# Shaping a nanobody against a TetR family regulator

An aspartate juts from a mostly helical surface of the target, a putative TetR family transcriptional regulator from Azospirillum. Two loops of the starting nanobody, CDR1 and CDR2, meet it with hydrogen bonds.

Target sequence: MPAGTSVRRTAILTIAGRAFLRQGYADASMDGIAAEVGGSKSTLYRYFPSKAALFAAYVEEIGTLTWSALAAVQVEEKGTEAVLEDTARAYLDLILSPSALAVTRLVMAETGRFPEIGRIFYERGIRRAESQIAAILQRLAERSDVPGWNFLALPGAAAHFRALCEAGLHEKCLWGVYESASPEDVGSVAQQAVARFLRGCLGQIYL

Starting nanobody: QVQLQESGGGLVQAGGSLRLSCAASGNISSFTIMGWYRQAPGKEREFVAAITSSGRTNYADSVKGRFTISRDNAKNTVYLQMNSLKPEDTAVYYCASAADPYWGQGTQVTVSS

Co-folded model of the target and the binder:
Amino acid sequence: MPAGTSVRRTAILTIAGRAFLRQGYADASMDGIAAEVGGSKSTLYRYFPSKAALFAAYVEEIGTLTWSALAAVQVEEKGTEAVLEDTARAYLDLILSPSALAVTRLVMAETGRFPEIGRIFYERGIRRAESQIAAILQRLAERSDVPGWNFLALPGAAAHFRALCEAGLHEKCLWGVYESASPEDVGSVAQQAVARFLRGCLGQIYL
Amino acid sequence: QVQLQESGGGLVQAGGSLRLSCAASGNISSFTIMGWYRQAPGKEREFVAAITSSGRTNYADSVKGRFTISRDNAKNTVYLQMNSLKPEDTAVYYCASAADPYWGQGTQVTVSS
């Protein structure tokens, strides 16, 4: 969160997020958002010059705590499995949150008409998550306490880890088969994802 | 949507303790990551601590060993126990959640020497 102007920026993002999720990207308008924020329309446009810029900031904002938490993961103080479980649980908490599920659904429904929101969600959400996971995998690989585990030699390792986290539970929540996920379900999926990921990495003997 | 309300700030002597609370309300469960940031005058807002729905915690290096984050899912509340407080801990403390991207008004913590 930025400094002294952050209260106004945060208020704008809260209102904008509500508008996007309630009305969709197409029907949410800068004028409607400005009216609800209060103050001048020029003040809104000074913070966010376009609806796309506002949407990008909103996508970034809903991930902010998770990216901070992942950056703070204590690689040197825990075993590899524990580090990966911390990572999986933080990532799952983000993507299973009501806001993240709603944004994902919105982007899937509207990106054909508005390619910019697909690009924004990919870069600010998906690529950002993979980058954070890759940094953790790199730090684990550098510890040398995991024999044969070489994350740098495995193409797409961070993307594979992310996909394993997303399997099953996230898909069911995304399509509305489940209304929400419990902490116990998140824990179980995280443990399974980590176990499968590690088995895959350790089994990367050339066939 | 989630509404976040911080409380528990105040004035304390160096070496003292405070416990901050953040009550989450609205149409969202406590089943997401929650945490704390702080902002000192003239400084950028910085990460303090986070706790996942399943109880895994992460701390900024500057507070590790002194602060403990916890949650009570039944009360939909997150706590920050701050021990061995230093003047450098003086800031407005903000609660955050991945469930909804907004921040409360914060609670002031002032640590006097």

That aspartate is the target's Asp93. Numbering runs sequentially along each chain and follows no antibody scheme. Every structure, and the effect of every change, is inferred from computer predictions rather than measured. Each design alters the template, meaning the best nanobody so far.

## 1. Phe31, Ser53 and Pro101

How would binding shift if the nanobody took on Phe31 to Leu, Ser53 to Asn and Pro101 to Ile? The first two touch target Pro183, Ser53 also hydrogen-bonds to target Asp93, and Pro101 rests against target Tyr58, Glu61 and Ile62.

It is predicted to weaken sharply. No reliable pose emerges, so contacts cannot say which change is responsible.

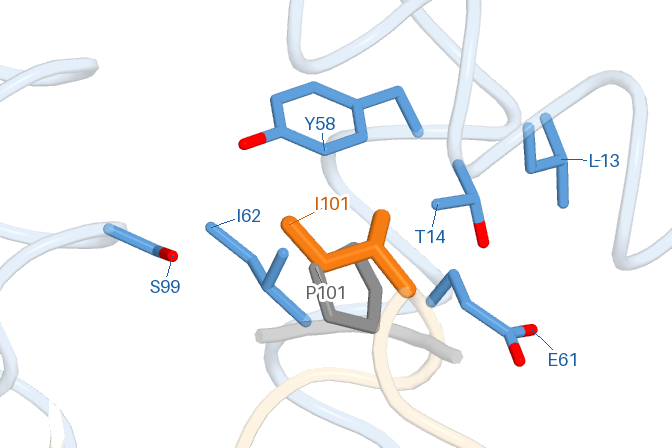
Pro101 to Ile, overlaid on the template's pose, with the old side chain gray, the new one orange, and target residues including Tyr58, Glu61 and Ile62 blue. Here and below, any dashes link polar atoms that lie close in one sampled model; the text follows the consensus of the predictions, so the two can differ.

## 2. Ser53

What would you anticipate from Ser53 to Thr alone? The serine bonds to target Asp93 through both backbone and side chain, beside target Pro183.

A decline in predicted binding. Threonine keeps those contacts and also presses against Asp93, so its extra methyl group may crowd a closely fitted polar site.

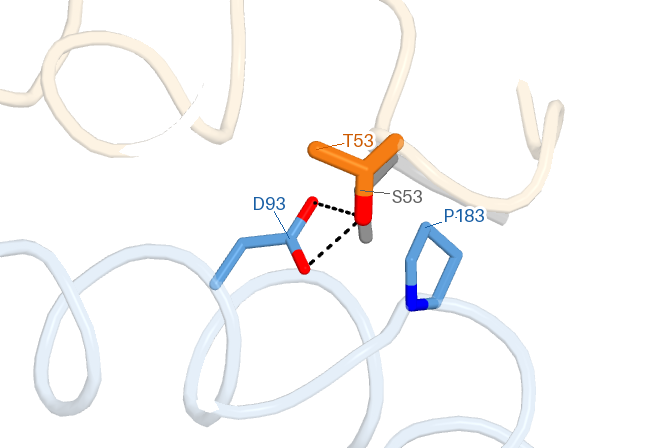
Ser53 to Thr beside target Asp93 and Pro183.

## 3. Gly35

If Gly35 to Phe were made, would binding suffer? This CDR1 glycine only grazes target Leu65.

Yes, predicted binding suffers badly, and the nanobody cannot be placed with confidence. A ring probably finds no room where glycine lets the target helix lie close.

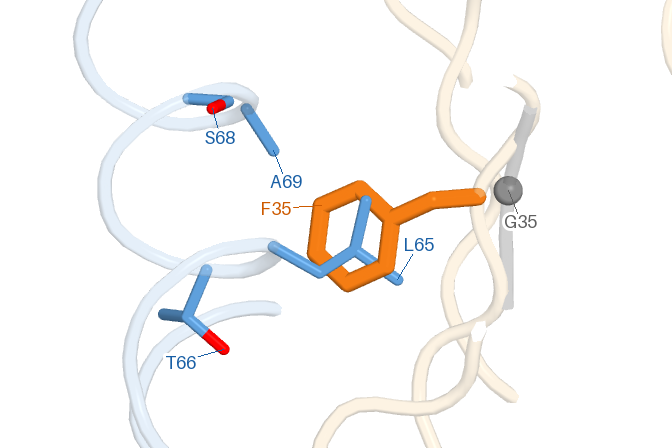
Gly35 to Phe, overlaid on the template's pose, near target Leu65, Ser68 and Ala69.

## 4. Ile33

How would binding respond to Ile33 to Leu? The isoleucine, in CDR1, lies against target Leu65 and Asp93, with a backbone hydrogen bond to the latter.

It is expected to strengthen, and this design becomes the template. Leucine keeps those contacts and adds target Thr66, suggesting that branching farther from the backbone fits better here. Elsewhere, binder Phe31 gains target Leu96 and Ala181, binder Ala99 trades its hydrogen bond with target Ser99 for one with target Ile62, and binder Thr32 loses its bond to Asp93.

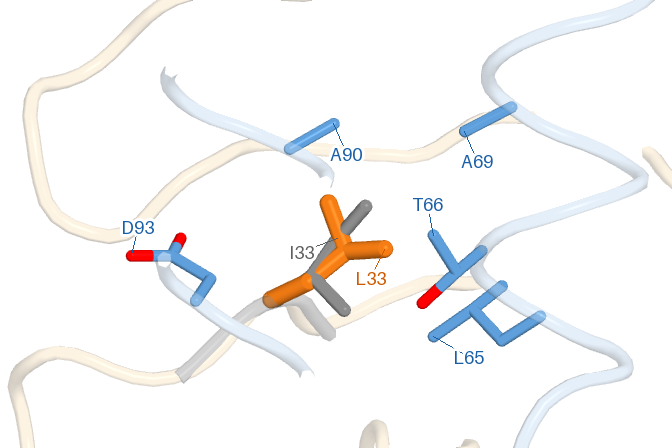
Ile33 to Leu among target Leu65, Thr66 and Asp93.

## 5. Thr52, Tyr59 and Asp100

If you tried Thr52 to Glu, Tyr59 to Phe and Asp100 to Ser, what would you expect? Thr52 leans on target Arg89 and Ala90, Tyr59 skims target Ala72 and Gln74, and Asp100 hydrogen-bonds to target Ser99.

A steep computed decline, with no dependable pose. Glutamate might be repelled by target Asp86 and Asp93, although the other changes could matter as much.

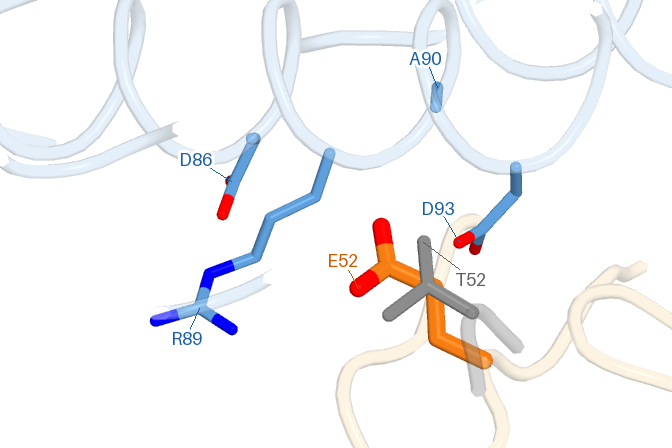
Thr52 to Glu near target Asp86, Arg89, Ala90 and Asp93.

## 6. Ala98, Ala99 and Tyr102

Would binding suffer from Ala98 to Val, Ala99 to Val and Tyr102 to Phe, all in CDR3? Ala98 touches target Leu94, Ala99 bonds backbone to backbone with target Ile62, and Tyr102 has no consistent partner.

Yes, severely, according to the prediction, which leaves the pose uncertain. Neighboring branched valines may be too bulky for a loop running so near the target.

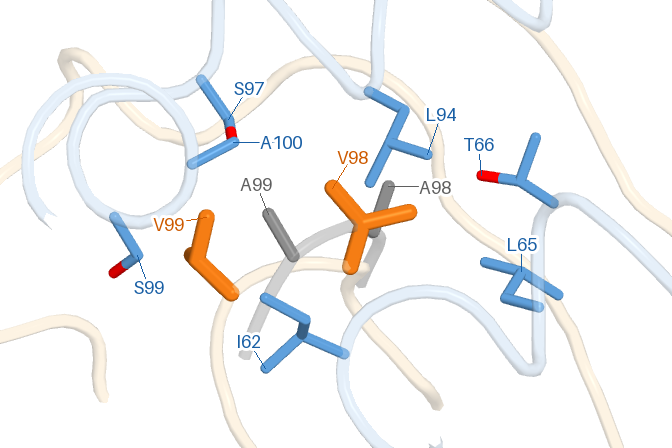
Ala98 to Val and Ala99 to Val, overlaid on the template's pose, near target Ile62, Leu94 and Ser97.

## 7. Thr52, Ser53 and Ala96

Which way would binding move with Thr52 to Lys, Ser53 to Leu and Ala96 to Trp? Thr52 meets target Arg89 and Ala90, Ser53 bonds to target Asp93, and Ala96 brushes target Leu65.

It is predicted to weaken greatly, and no trustworthy complex results. All three side chains grow and the serine hydroxyl disappears, so both crowding and a lost hydrogen bond are plausible causes.

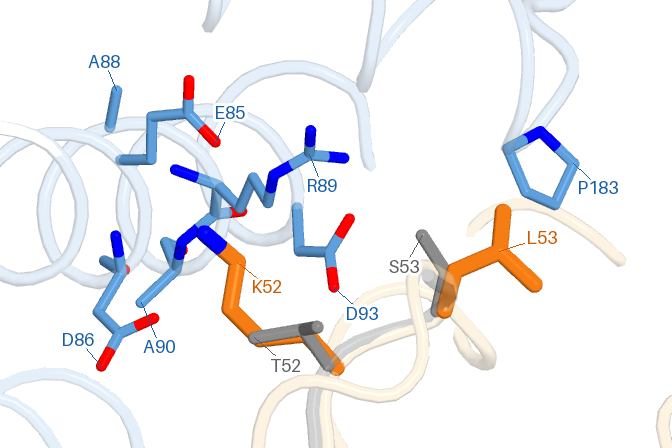
Thr52 to Lys and Ser53 to Leu, overlaid on the template's pose, near target Arg89, Ala90 and Asp93.

## 8. Ser53

What outcome would you anticipate from Ser53 to Lys? The serine touches target Pro183 and hydrogen-bonds to the negatively charged target Asp93.

A large drop in modelled binding, without a settled pose. Opposite charges attract, but lysine is probably too long to use a partner that serine already reaches.

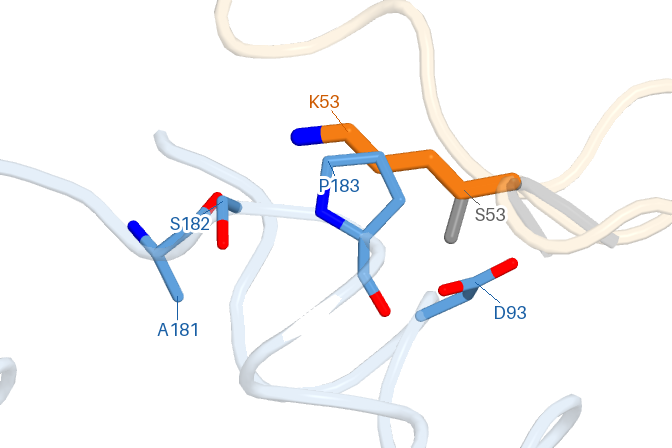
Ser53 to Lys, overlaid on the template's pose, beside target Asp93 and Pro183.

## 9. Leu33, Asn58 and Tyr102

If Leu33 to Phe, Asn58 to Ser and Tyr102 to Lys were made, would binding suffer? Leu33 contacts target Leu65, Thr66 and Asp93, Asn58 meets target Ala72 and Val73, and Tyr102 makes no lasting contact.

Yes, predicted binding falls a long way. Phenylalanine adds target Ala69 and Ala90 but loses the backbone bond to Asp93, while the serine and lysine make only glancing contact. The ring may displace CDR1, though its effect is not isolated.

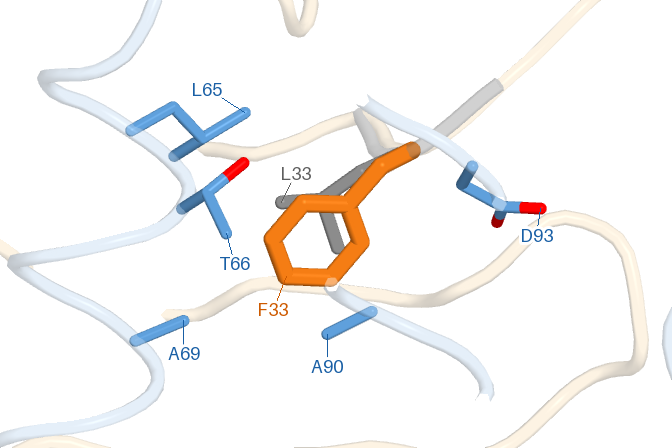
Leu33 to Phe among target Leu65, Thr66, Ala69, Ala90 and Asp93.

## 10. Arg56 and Ala99

How would binding shift with Arg56 to Asn and Ala99 to Gln? Arg56 forms salt bridges with target Glu85 and Asp86, close to the like charge of target Arg89. Ala99 bonds to the backbone of target Ile62.

It is expected to weaken markedly. Asparagine hydrogen-bonds to Asp86 but cannot form the salt bridges. Glutamine gives up Ile62 for target Pro98 and Ser99. Either loss could account for the decline.

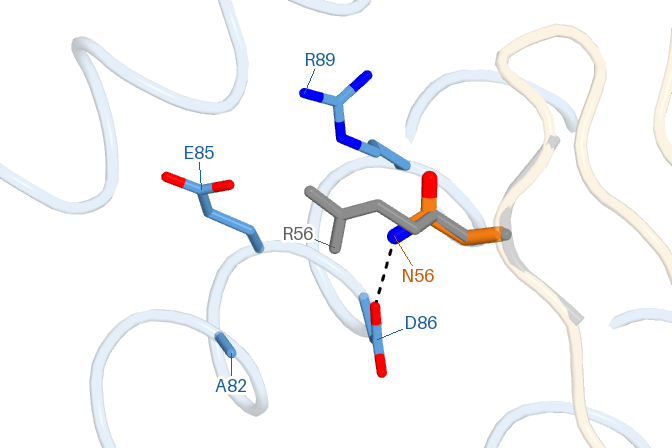
Arg56 to Asn facing target Glu85, Asp86 and Arg89.

## 11. Gly35, Tyr59 and Pro101

What would you expect of Gly35 to Tyr, Tyr59 to His and Pro101 to Ile? Gly35 just reaches target Leu65, Tyr59 skims target Ala72 and Gln74, and Pro101 sits against target Leu13, Thr14, Tyr58 and Glu61.

A heavy predicted loss, with no reliable placement. The result echoes design 3, making the ring at binder position 35 the likeliest cause.

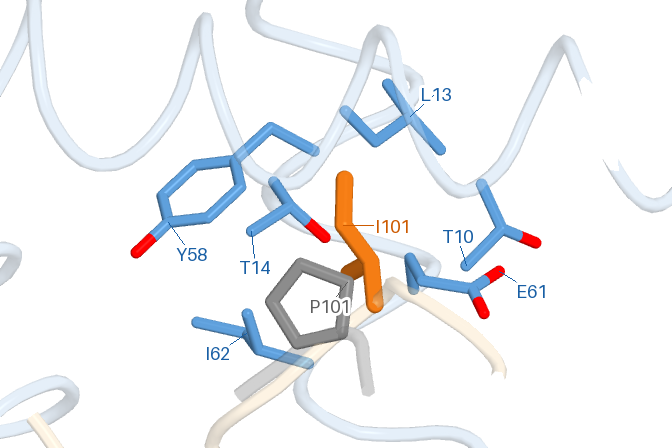
Pro101 to Ile, overlaid on the template's pose, near target Leu13, Thr14, Tyr58 and Glu61.

## 12. Phe31, Ala99 and Pro101

Would binding suffer under Phe31 to Ile, Ala99 to Gly and Pro101 to Ile? Phe31 touches target Leu96, Ala181 and Pro183, Ala99 bonds to target Ile62, and Pro101 meets target Leu13, Thr14, Tyr58 and Glu61.

No, predicted binding improves, and all three changes enter the template. Ile31 lies against target Ser182 and Pro183. Gly99 keeps its bond and adds one to target Ser99, while Ile101 extends proline's contacts to Ile62. A more flexible CDR3 may settle more closely, but no single change can claim the gain. Isoleucine at 101, also present in designs 1 and 11, is evidently acceptable in this company.

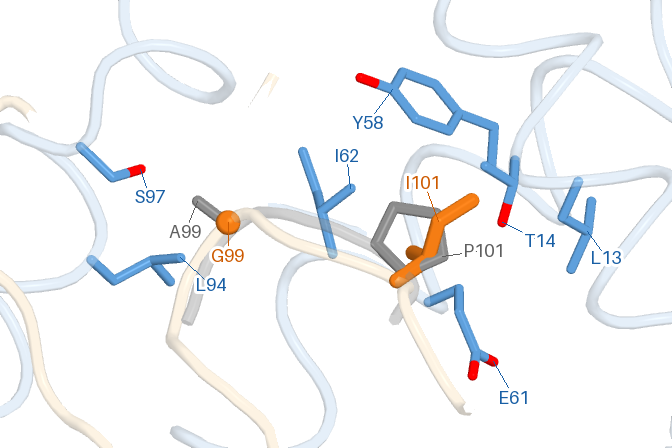
Pro101 to Ile and Ala99 to Gly near target Leu13, Tyr58, Glu61 and Ile62.

## 13. Asn58 and Ala98

How would binding move if the nanobody took on Asn58 to Phe and Ala98 to Gly? Asn58, in CDR2, touches target Ala72 and Val73, and Ala98 rests on target Leu94.

It is predicted to strengthen, and both changes join the template. Phe58 spreads across target Ala69, Val73, Asp86 and Ala90, while Gly98 only brushes target Ile62 and Leu65. Covering that largely nonpolar patch plausibly helps, though glycine's flexibility may contribute too.

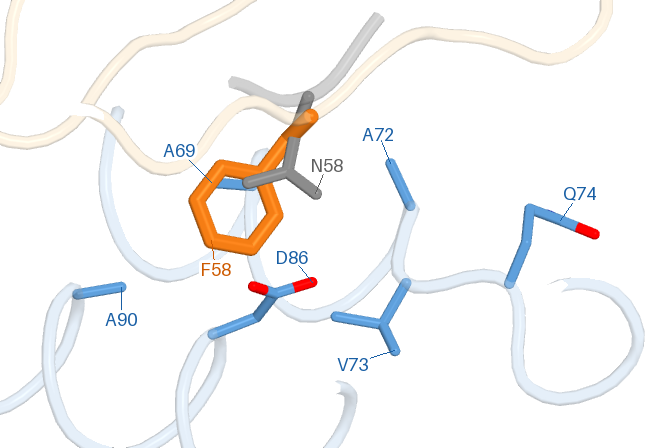
Asn58 to Phe among target Ala69, Val73, Asp86 and Ala90.

## 14. Gly99

If you tried Gly99 to Pro, what would you anticipate? The glycine shares a backbone hydrogen bond with target Ile62.

A decline in computed binding. The pose shifts, proline lands against target Asp93, Leu94 and Ser97, and binder Ile31 loses target Ala181 and Ser182. Proline is rigid and has no backbone amide hydrogen, which may explain why the Ile62 bond disappears.

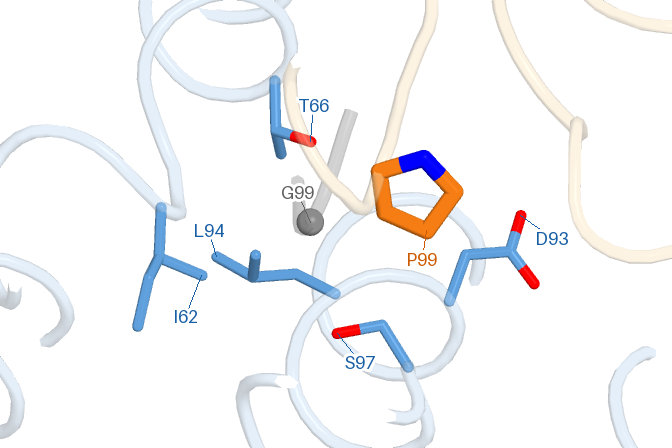
Gly99 to Pro near target Ile62, Asp93, Leu94 and Ser97.

## 15. Ser30, Ser54 and Ile101

If Ser30 to Tyr, Ser54 to Thr and Ile101 to Gly were made, would binding suffer? Ser30 grazes target Ala181 and Pro183, Ser54 hydrogen-bonds to target Arg89, and Ile101 covers target Leu13, Thr14, Glu61 and Ile62.

No, it is predicted to hold about steady, and the template stays as it is. Tyr30 makes little contact, Thr54 keeps its bond and adds target Pro183 and Val186, and Gly101 gives up nearly all contact. Gains and losses may cancel, or these side chains may matter little.

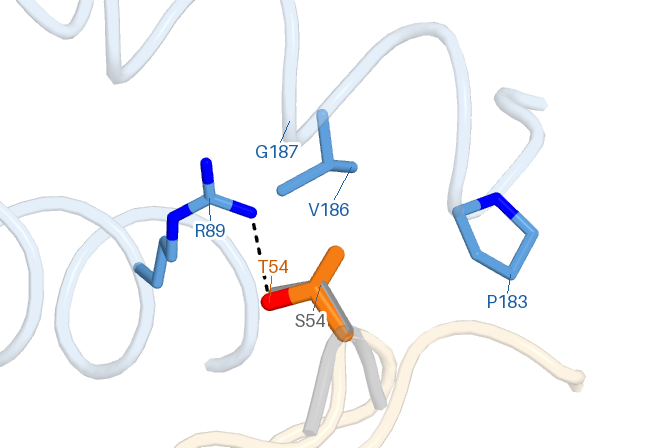
Ser54 to Thr beside target Arg89, Pro183 and Val186.

## What does this target want from a binder?

The best nanobody is design 13, whose confidently modelled interface ranks far above the starting one. It carries Phe31 to Ile, Ile33 to Leu, Asn58 to Phe, Ala98 to Gly, Ala99 to Gly and Pro101 to Ile.

Final nanobody: QVQLQESGGGLVQAGGSLRLSCAASGNISSITLMGWYRQAPGKEREFVAAITSSGRTFYADSVKGRFTISRDNAKNTVYLQMNSLKPEDTAVYYCASGGDIYWGQGTQVTVSS

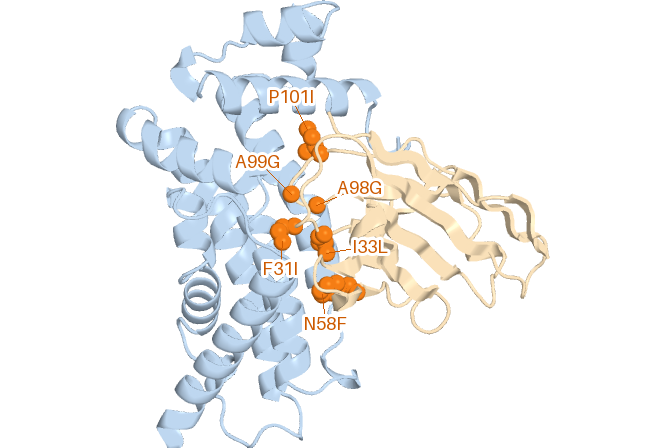
The final complex, with the target pale blue, the nanobody pale orange, and side chains that differ from the start as orange spheres.

The predictions favor serine at binder position 53 to bond with target Asp93, and leucine at 33 against target Leu65 and Thr66. Grouped changes give less direct support to binder Arg56 opposite target Glu85 and Asp86, Phe58 over the nonpolar patch, isoleucines at 31 and 101, and glycines at 98 and 99 near target Ile62. The framework's Tyr37 and Phe47 also lie against target Leu65 and Ser68, though no design varies them.

The predictions disfavor rings at binder position 35, larger replacements for Ser53 and proline at 99, and, less certainly, long charged side chains at 52. Overall they favor nonpolar side chains where there is room, and small residues wherever the nanobody's backbone runs close to the target.